The target is a carrier domain-containing protein from unclassified Candidatus Micrarchaeota.

Target sequence: MSNTTKLAGIITGILGVTEKELRDDRKVGEIPNWDSFNNLQIITSVEEAFGVHFTTDEIINAATYGDVKRLLEKHGVKMD

Starting antibody Fv, with VH and VL each numbered sequentially: VH: DVQLQESGPGLVKPSQSLSLTCTVTGYSDTSDNEENWIRQFPGNELEWMGYISDGGGTRYNPSLKSRISITRDTSKNQFFLQLNPVTTEDTATYYCAREQILKGPLQYWGQGTLVTVSA VL: DIKMTQSPSLMSASPGEKVTMTCSASSSVRAIYWYQQKPRSSPKPWIYLAKRLASGVPARFSGSGSGTSYSLTISSMEAEDAATYYCQQAYKYGITFGAGTKLEIK

Here is the predicted structure of the unmutated complex.
Amino acid sequence: MSNTTKLAGIITGILGVTEKELRDDRKVGEIPNWDSFNNLQIITSVEEAFGVHFTTDEIINAATYGDVKRLLEKHGVKMD
Amino acid sequence: DVQLQESGPGLVKPSQSLSLTCTVTGYSDTSDNEENWIRQFPGNELEWMGYISDGGGTRYNPSLKSRISITRDTSKNQFFLQLNPVTTEDTATYYCAREQILKGPLQYWGQGTLVTVSA
Amino acid sequence: DIKMTQSPSLMSASPGEKVTMTCSASSSVRAIYWYQQKPRSSPKPWIYLAKRLASGVPARFSGSGSGTSYSLTISSMEAEDAATYYCQQAYKYGITFGAGTKLEIK
Repeated sequence: MSNTTKLAGIITGILGVTEKELRDDRKVGEIPNWDSFNNLQIITSVEEAFGVHFTTDEIINAATYGDVKRLLEKHGVKMD
Repeated sequence: DVQLQESGPGLVKPSQSLSLTCTVTGYSDTSDNEENWIRQFPGNELEWMGYISDGGGTRYNPSLKSRISITRDTSKNQFFLQLNPVTTEDTATYYCAREQILKGPLQYWGQGTLVTVSA
Repeated sequence: DIKMTQSPSLMSASPGEKVTMTCSASSSVRAIYWYQQKPRSSPKPWIYLAKRLASGVPARFSGSGSGTSYSLTISSMEAEDAATYYCQQAYKYGITFGAGTKLEIK
């Protein structure tokens, strides 16, 4: 399983959406059910799954699905 | 340039329902907003009550979840609080406030409306 | 849930004095916000992300801290700084406010 597929599985599982909703340029506010509370759950689950720890600044500045991928790459996760 | 205004009755009897409206005016990019209700008790303690997101999802303070409902009318740029039933301990100033997802604290607050619960 | 404890509940300072007030969380939190509230007004965003001043906030204000322990500091007290200051945690169990620190001018 690729790391991109692993990330998508976490997010779709929490939000109850399909991968079609996860385009790199789509803003988190445009993706169904991605509110502030689910965002915290996504970030926490991603940190656990990939063994990383994001700073508060990194979390706040991740405005799109693509930004979350770039954040993982910044922390050494190869996203394929 | 976003403005929020609370409206509704200032006096409610115990065991009845409290209903408030927040009207939002001014320029808004509406895709990432969360509309909140916060109340301030006579001793100045603040309590977050809950929010509704642009997608219609709601989150409530667990202490209120059996009594609270937050809804919206997107055609009128309004959102609503219902708290049912109320007791005298629900006497407070009620604020509506807006947060944009991932952009900071509750940046826009209404002026507040005092609601007294009294027989 | 997370308990936010502010200390002291009431304090006063003379013009020019350094002021420090604290906000403690019952467990580690990811973000702390501070609000200033004056009588008959709604709270105003003051410091966000523990350290960043909101627009229009004088540079004499600063915030610090991490984990469970945070503070707001005024380097030199001015009369207009007399207000009640609230801390708020975000993103864990929803939103929780501290009980406030009332700051008075001597």

All structures and binding outcomes here come from computation, and none has been measured.

What happens if the starting design receives VH R59H in CDR-H2 and VL K92M in CDR-L3? The pair is predicted to be tolerated, with no gain, and is not kept. VH R59 forms a salt bridge with target D35, hydrogen-bonds to N38 and lies against F37. Histidine retains F37 and a hydrogen bond to D35. VL M92 meets target L40 more fully than lysine does, which may offset the lost contacts.

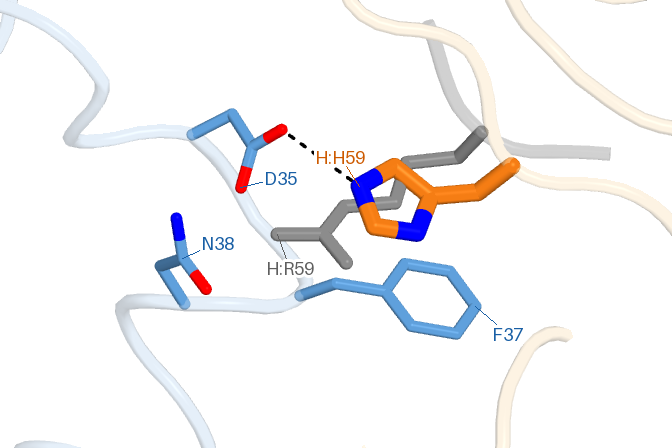
VH R59H near target D35, F37 and N38, with the old side chain gray, the new one orange and target residues blue. Throughout, dashed lines are the polar contacts of just the one model drawn; the discussion ignores those that don't recur across predictions.

What about VH I101P and L102G in CDR-H3, with VL K92L? This mutant is expected to hurt binding. In the starting design, VH I101 rests on target D35, and VH L102 on target V28 and N39. The mutant cannot be placed reliably, so its contacts are unknown. Proline restricts the backbone and glycine removes a side chain, so the loop may lose both shape and packing.

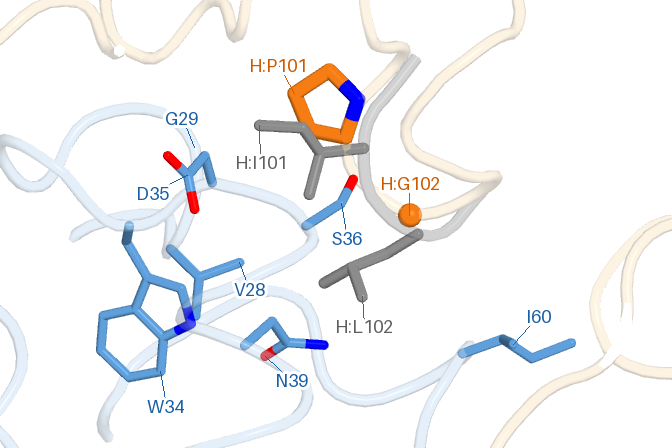
VH I101P and L102G near target V28, D35 and N39.

How do VH S53T and R59F fare alongside VL R52K in CDR-L2? They are predicted to weaken binding. VH S53 has no stable contact to lose, but phenylalanine cannot reproduce the salt bridge from VH R59 to target D35, and lysine may alter the one from VL R52 to target D57. Without a dependable model of the complex, these remain inferences.

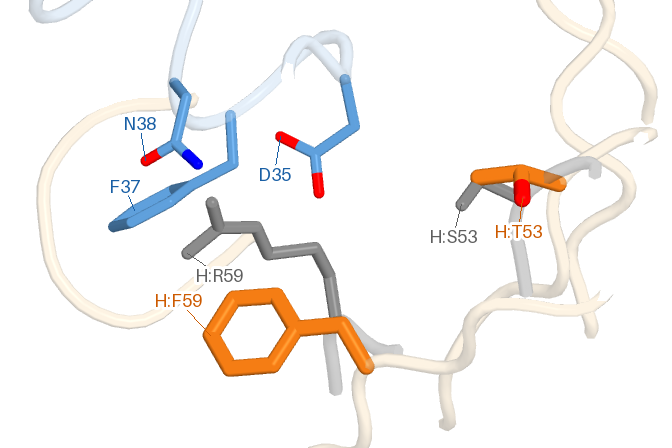
VH S53T and R59F near target D35, F37 and N38.

Does VL A90S, alone in CDR-L3, make a difference? Predicted binding stays about the same. Alanine makes no lasting contact, and serine only grazes target L40, with no hydrogen bond to the target from its added hydroxyl.

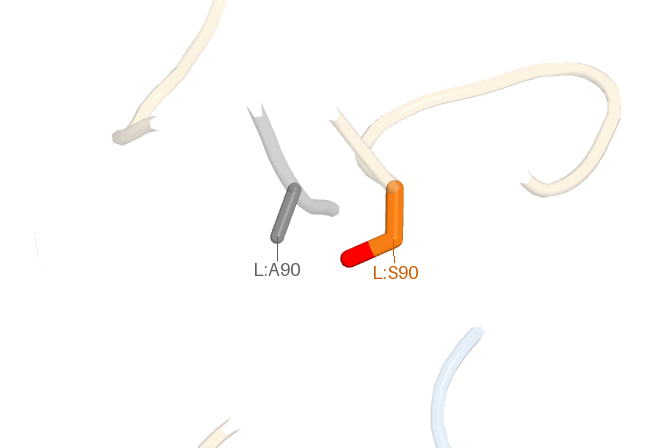
VL A90S, with no target residue near enough to draw.

What follows from VH Y51V in CDR-H2 together with VH L102N? The mutant is predicted to be tolerated. Valine gives up tyrosine's hydrogen bond to target D35 and just brushes F37. Asparagine trades leucine's packing against target V28 and N39 for hydrogen bonds to the backbone of I59 and A62, so losses and gains may balance.

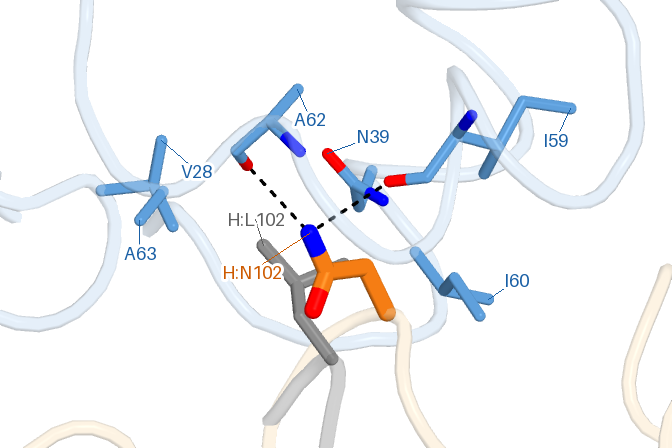
VH L102N near target V28, N39, I59 and A62.

What if VH I101L is combined with VL R30L, in CDR-L1, and VL R52S? Little change in binding is expected. VH L101 keeps the contact with target D35 and adds S36. Both VL replacements remove salt bridges, to target E47 and D57 respectively, while VL L30 finds target L40. Neither bridge appears indispensable.

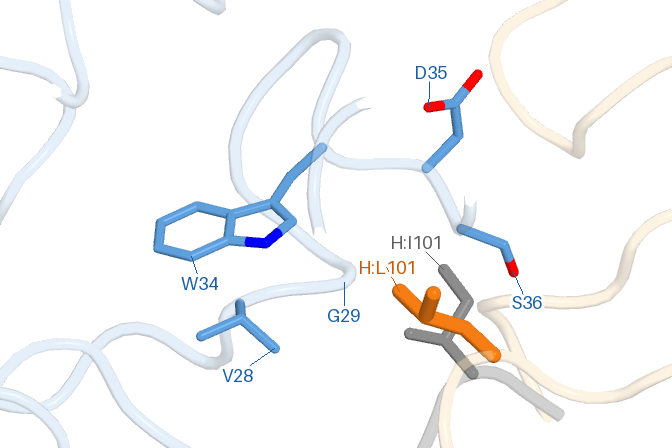
VH I101L near target D35 and S36.

Where do VH Y51F, VH R59L and VL R52K lead? They are predicted to diminish binding. Phenylalanine lacks tyrosine's hydroxyl and leucine lacks arginine's charge, so target D35 loses two polar partners at once. That is a plausible cause, although the mutant's placement is uncertain and the VL replacement may contribute.

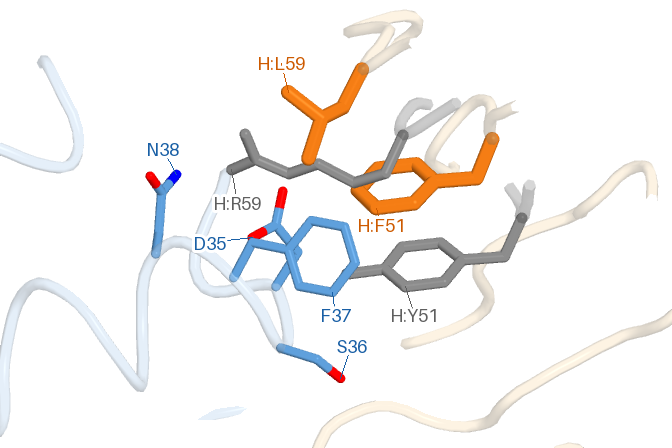
VH Y51F and R59L near target D35, F37 and N38.

And VH Y51L, with VL L49I in CDR-L2 and VL Y93H in CDR-L3? This mutant is predicted to be neutral. VH L51 exchanges the hydrogen bond to target D35 for nonpolar contact with F37, while VL H93 loses a faint touch on that same ring. VL I49 reaches target T56 as well as I60, and VL R30 gains a hydrogen bond to the backbone of target F54, perhaps compensating.

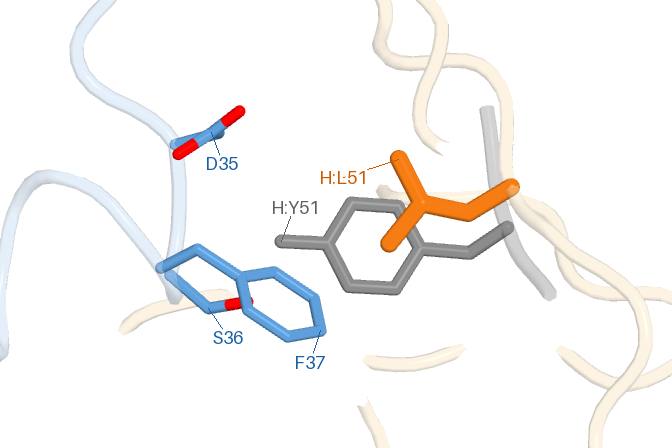
VH Y51L near target D35, S36 and F37.

What does VL R30L do by itself? It is predicted to be tolerated, leaving the starting sequence as the best design so far. Arginine's links to target E47, T56 and I59 give way to leucine packing against L40 and T44. VH I101 and L102 also pick up target S36 and A63 respectively. Packing can apparently stand in for charge pairing here.

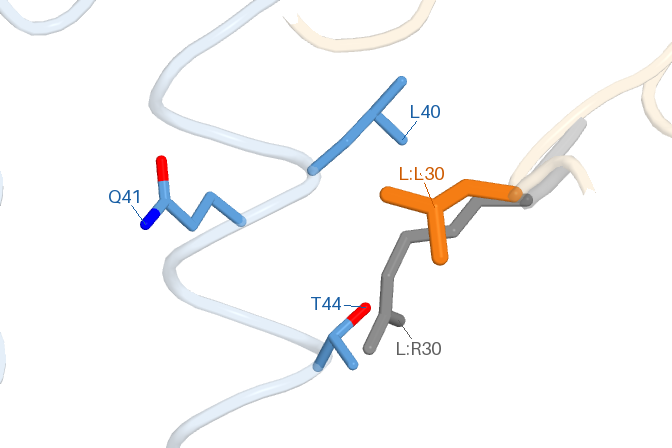
VL R30L near target L40, Q41 and T44, with the old binder laid onto the new pose.

What comes of adding a side chain to CDR-H2 with VH G55I? It is predicted to strengthen binding, and the mutant becomes the best design so far. Glycine has no consistent contact, whereas isoleucine lightly touches target G29, I31 and P32. VH L102 also gains target I60 and A63. The benefit belongs to this one replacement, and may reflect added nonpolar surface or a stiffer loop.

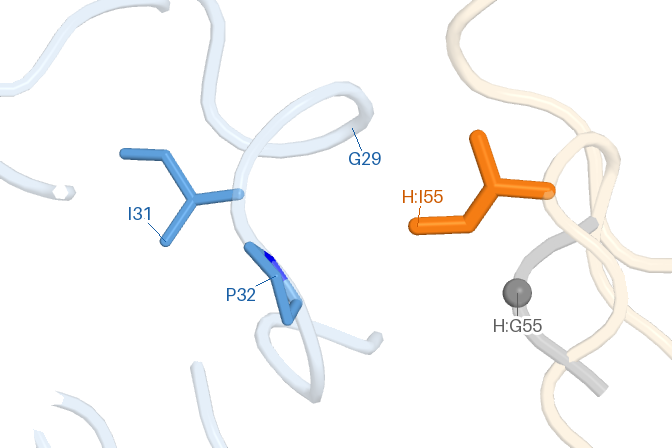
VH G55I near target G29, I31 and P32.

With VH I55 in place, how does VH D29I in CDR-H1 fare? It is predicted to be damaging and is dropped. The aspartate has no regular partner on the target, and the mutant yields no trustworthy bound arrangement, so contacts do not explain the result.

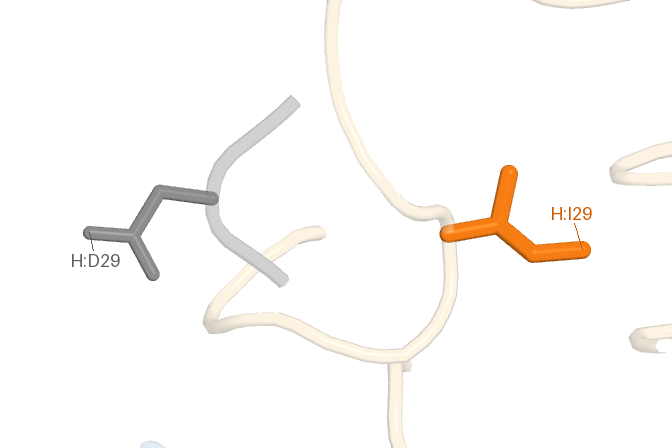
VH D29I laid onto the earlier design's pose, with no target residue near enough to draw.

What is the effect of VH D54Y in CDR-H2, VH K103M in CDR-H3 and VL A50T in CDR-L2? They are predicted to boost binding over the best design so far, and all are carried forward. VH Y54 skims target G29, where aspartate has no settled contact. VH M103 lies against target I60 as lysine does, and an uncharged chain may suit that hydrophobic neighbour better. VL position 50 stays out of regular contact. Elsewhere, VH S31 gains target G29 and E30, and VL R30 gains target L40. No single replacement can take the credit.

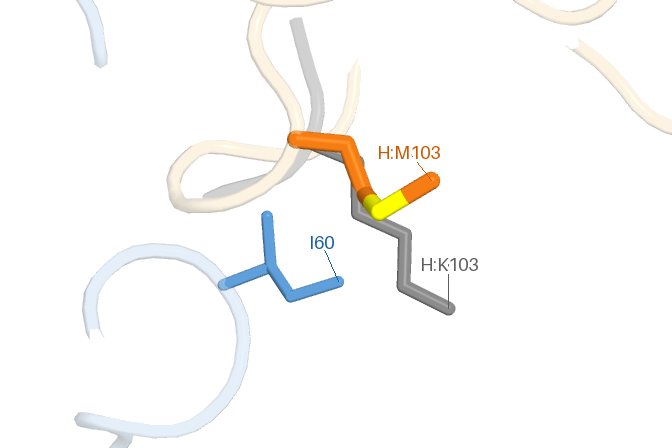
VH K103M beside target I60.

How does this design respond to VH S31N in CDR-H1, VH R59N and VL R52Y? The mutant is predicted to weaken binding greatly. VH N31 swaps packing on target G29 and E30 for a hydrogen bond to E30. VH N59 hardly reaches target D35, losing the salt bridge. VL Y52 hydrogen-bonds to target T56 but gives up D57 and I60, and VL R30 loses target L40 and F54. Losses across both chains probably add up.

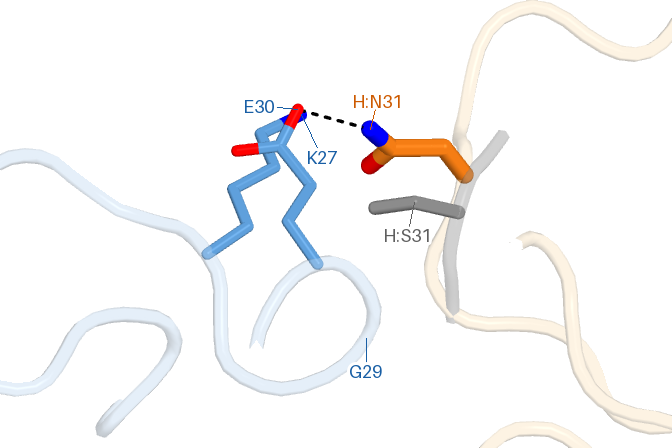
VH S31N near target K27, G29 and E30.

What about VH E34Q in CDR-H1, with VH R59W and, in CDR-L3, VL Y91L? These are expected to hurt binding severely. Glutamine removes a negative charge close to target D35, but glutamate's hydrogen bonds to target S36 go too. Tryptophan keeps target F37 without bridging to D35. VL Y91 sits against target L40, Q41 and T44, whereas leucine only grazes F37 and L40. VH S31 also loses its packing, and new contacts elsewhere seem unable to compensate.

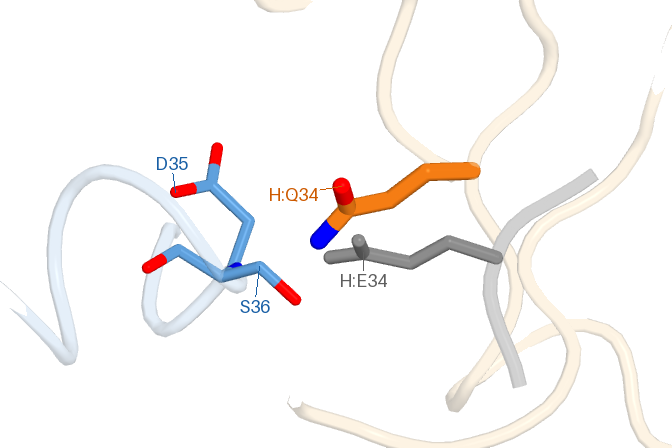
VH E34Q near target D35 and S36.

What happens with VL R52S and Y93E? The pair is predicted to be advantageous relative to the best design so far, and both are kept. Serine exchanges arginine's packing and its salt bridge with target D57 for a hydrogen bond to T56. VL position 93 has no persistent contact before or after. VH M103 gains target I43 and framework VL Y48 gains target I60, suggesting a closer fit. Since VL R52S also appears in an earlier neutral mutant, the gain cannot be assigned to serine alone.

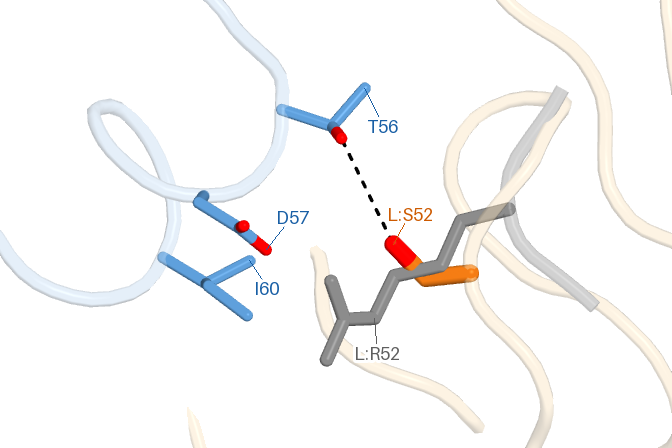
VL R52S near target T56, D57 and I60.

This mutant is the best overall, carrying VH D54Y, G55I and K103M with VL A50T, R52S and Y93E. It is predicted to bind far better than the starting design, with moderate confidence in the modelled interface.

Final sequence: VH: DVQLQESGPGLVKPSQSLSLTCTVTGYSDTSDNEENWIRQFPGNELEWMGYISYIGGTRYNPSLKSRISITRDTSKNQFFLQLNPVTTEDTATYYCAREQILMGPLQYWGQGTLVTVSA VL: DIKMTQSPSLMSASPGEKVTMTCSASSSVRAIYWYQQKPRSSPKPWIYLTKSLASGVPARFSGSGSGTSYSLTISSMEAEDAATYYCQQAYKEGITFGAGTKLEIK

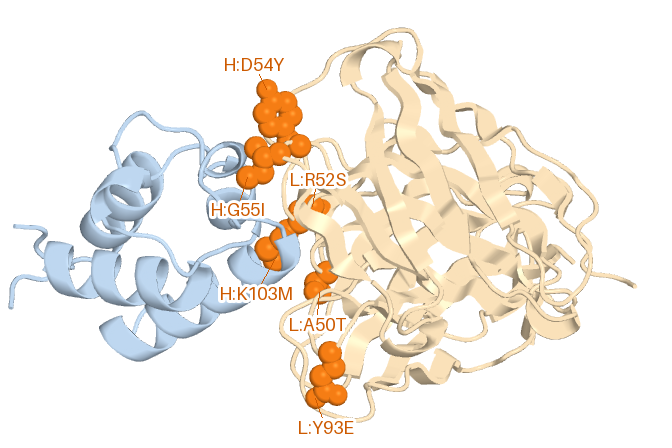
The final complex, with the target pale blue, the binder pale orange and side chains that differ from the start as orange spheres.

What, then, does this target want from a binder? The predictions favor polar partners for target D35, S36 and N38. VH R59 pairs with target D35 and hydrogen-bonds to N38, VH Y51 also bonds to target D35, and VH E34 and E99 bond to target S36. Around them, the predictions favor nonpolar or aromatic side chains: VH W48, VH Y51, VL Y91 and VL I95 against target F37, VH M103 against target L40, I43 and I59, and VH I101 and VL Y48 against target I60. VH I55, beside target P32, is the only replacement predicted to help on its own. There is latitude at VL 30, which accepts arginine or leucine, and at VL 52, where a small hydroxyl side chain can serve target T56.

The predictions argue against isoleucine at VH 29, proline and glycine together at VH 101 and 102, and side chains at VH 59 that abandon polar contact with target D35. They also favor leaving VH E34 and VL Y91 intact. Apart from VH D29I, these cautions rest on mutants with several replacements, so each position's share remains uncertain.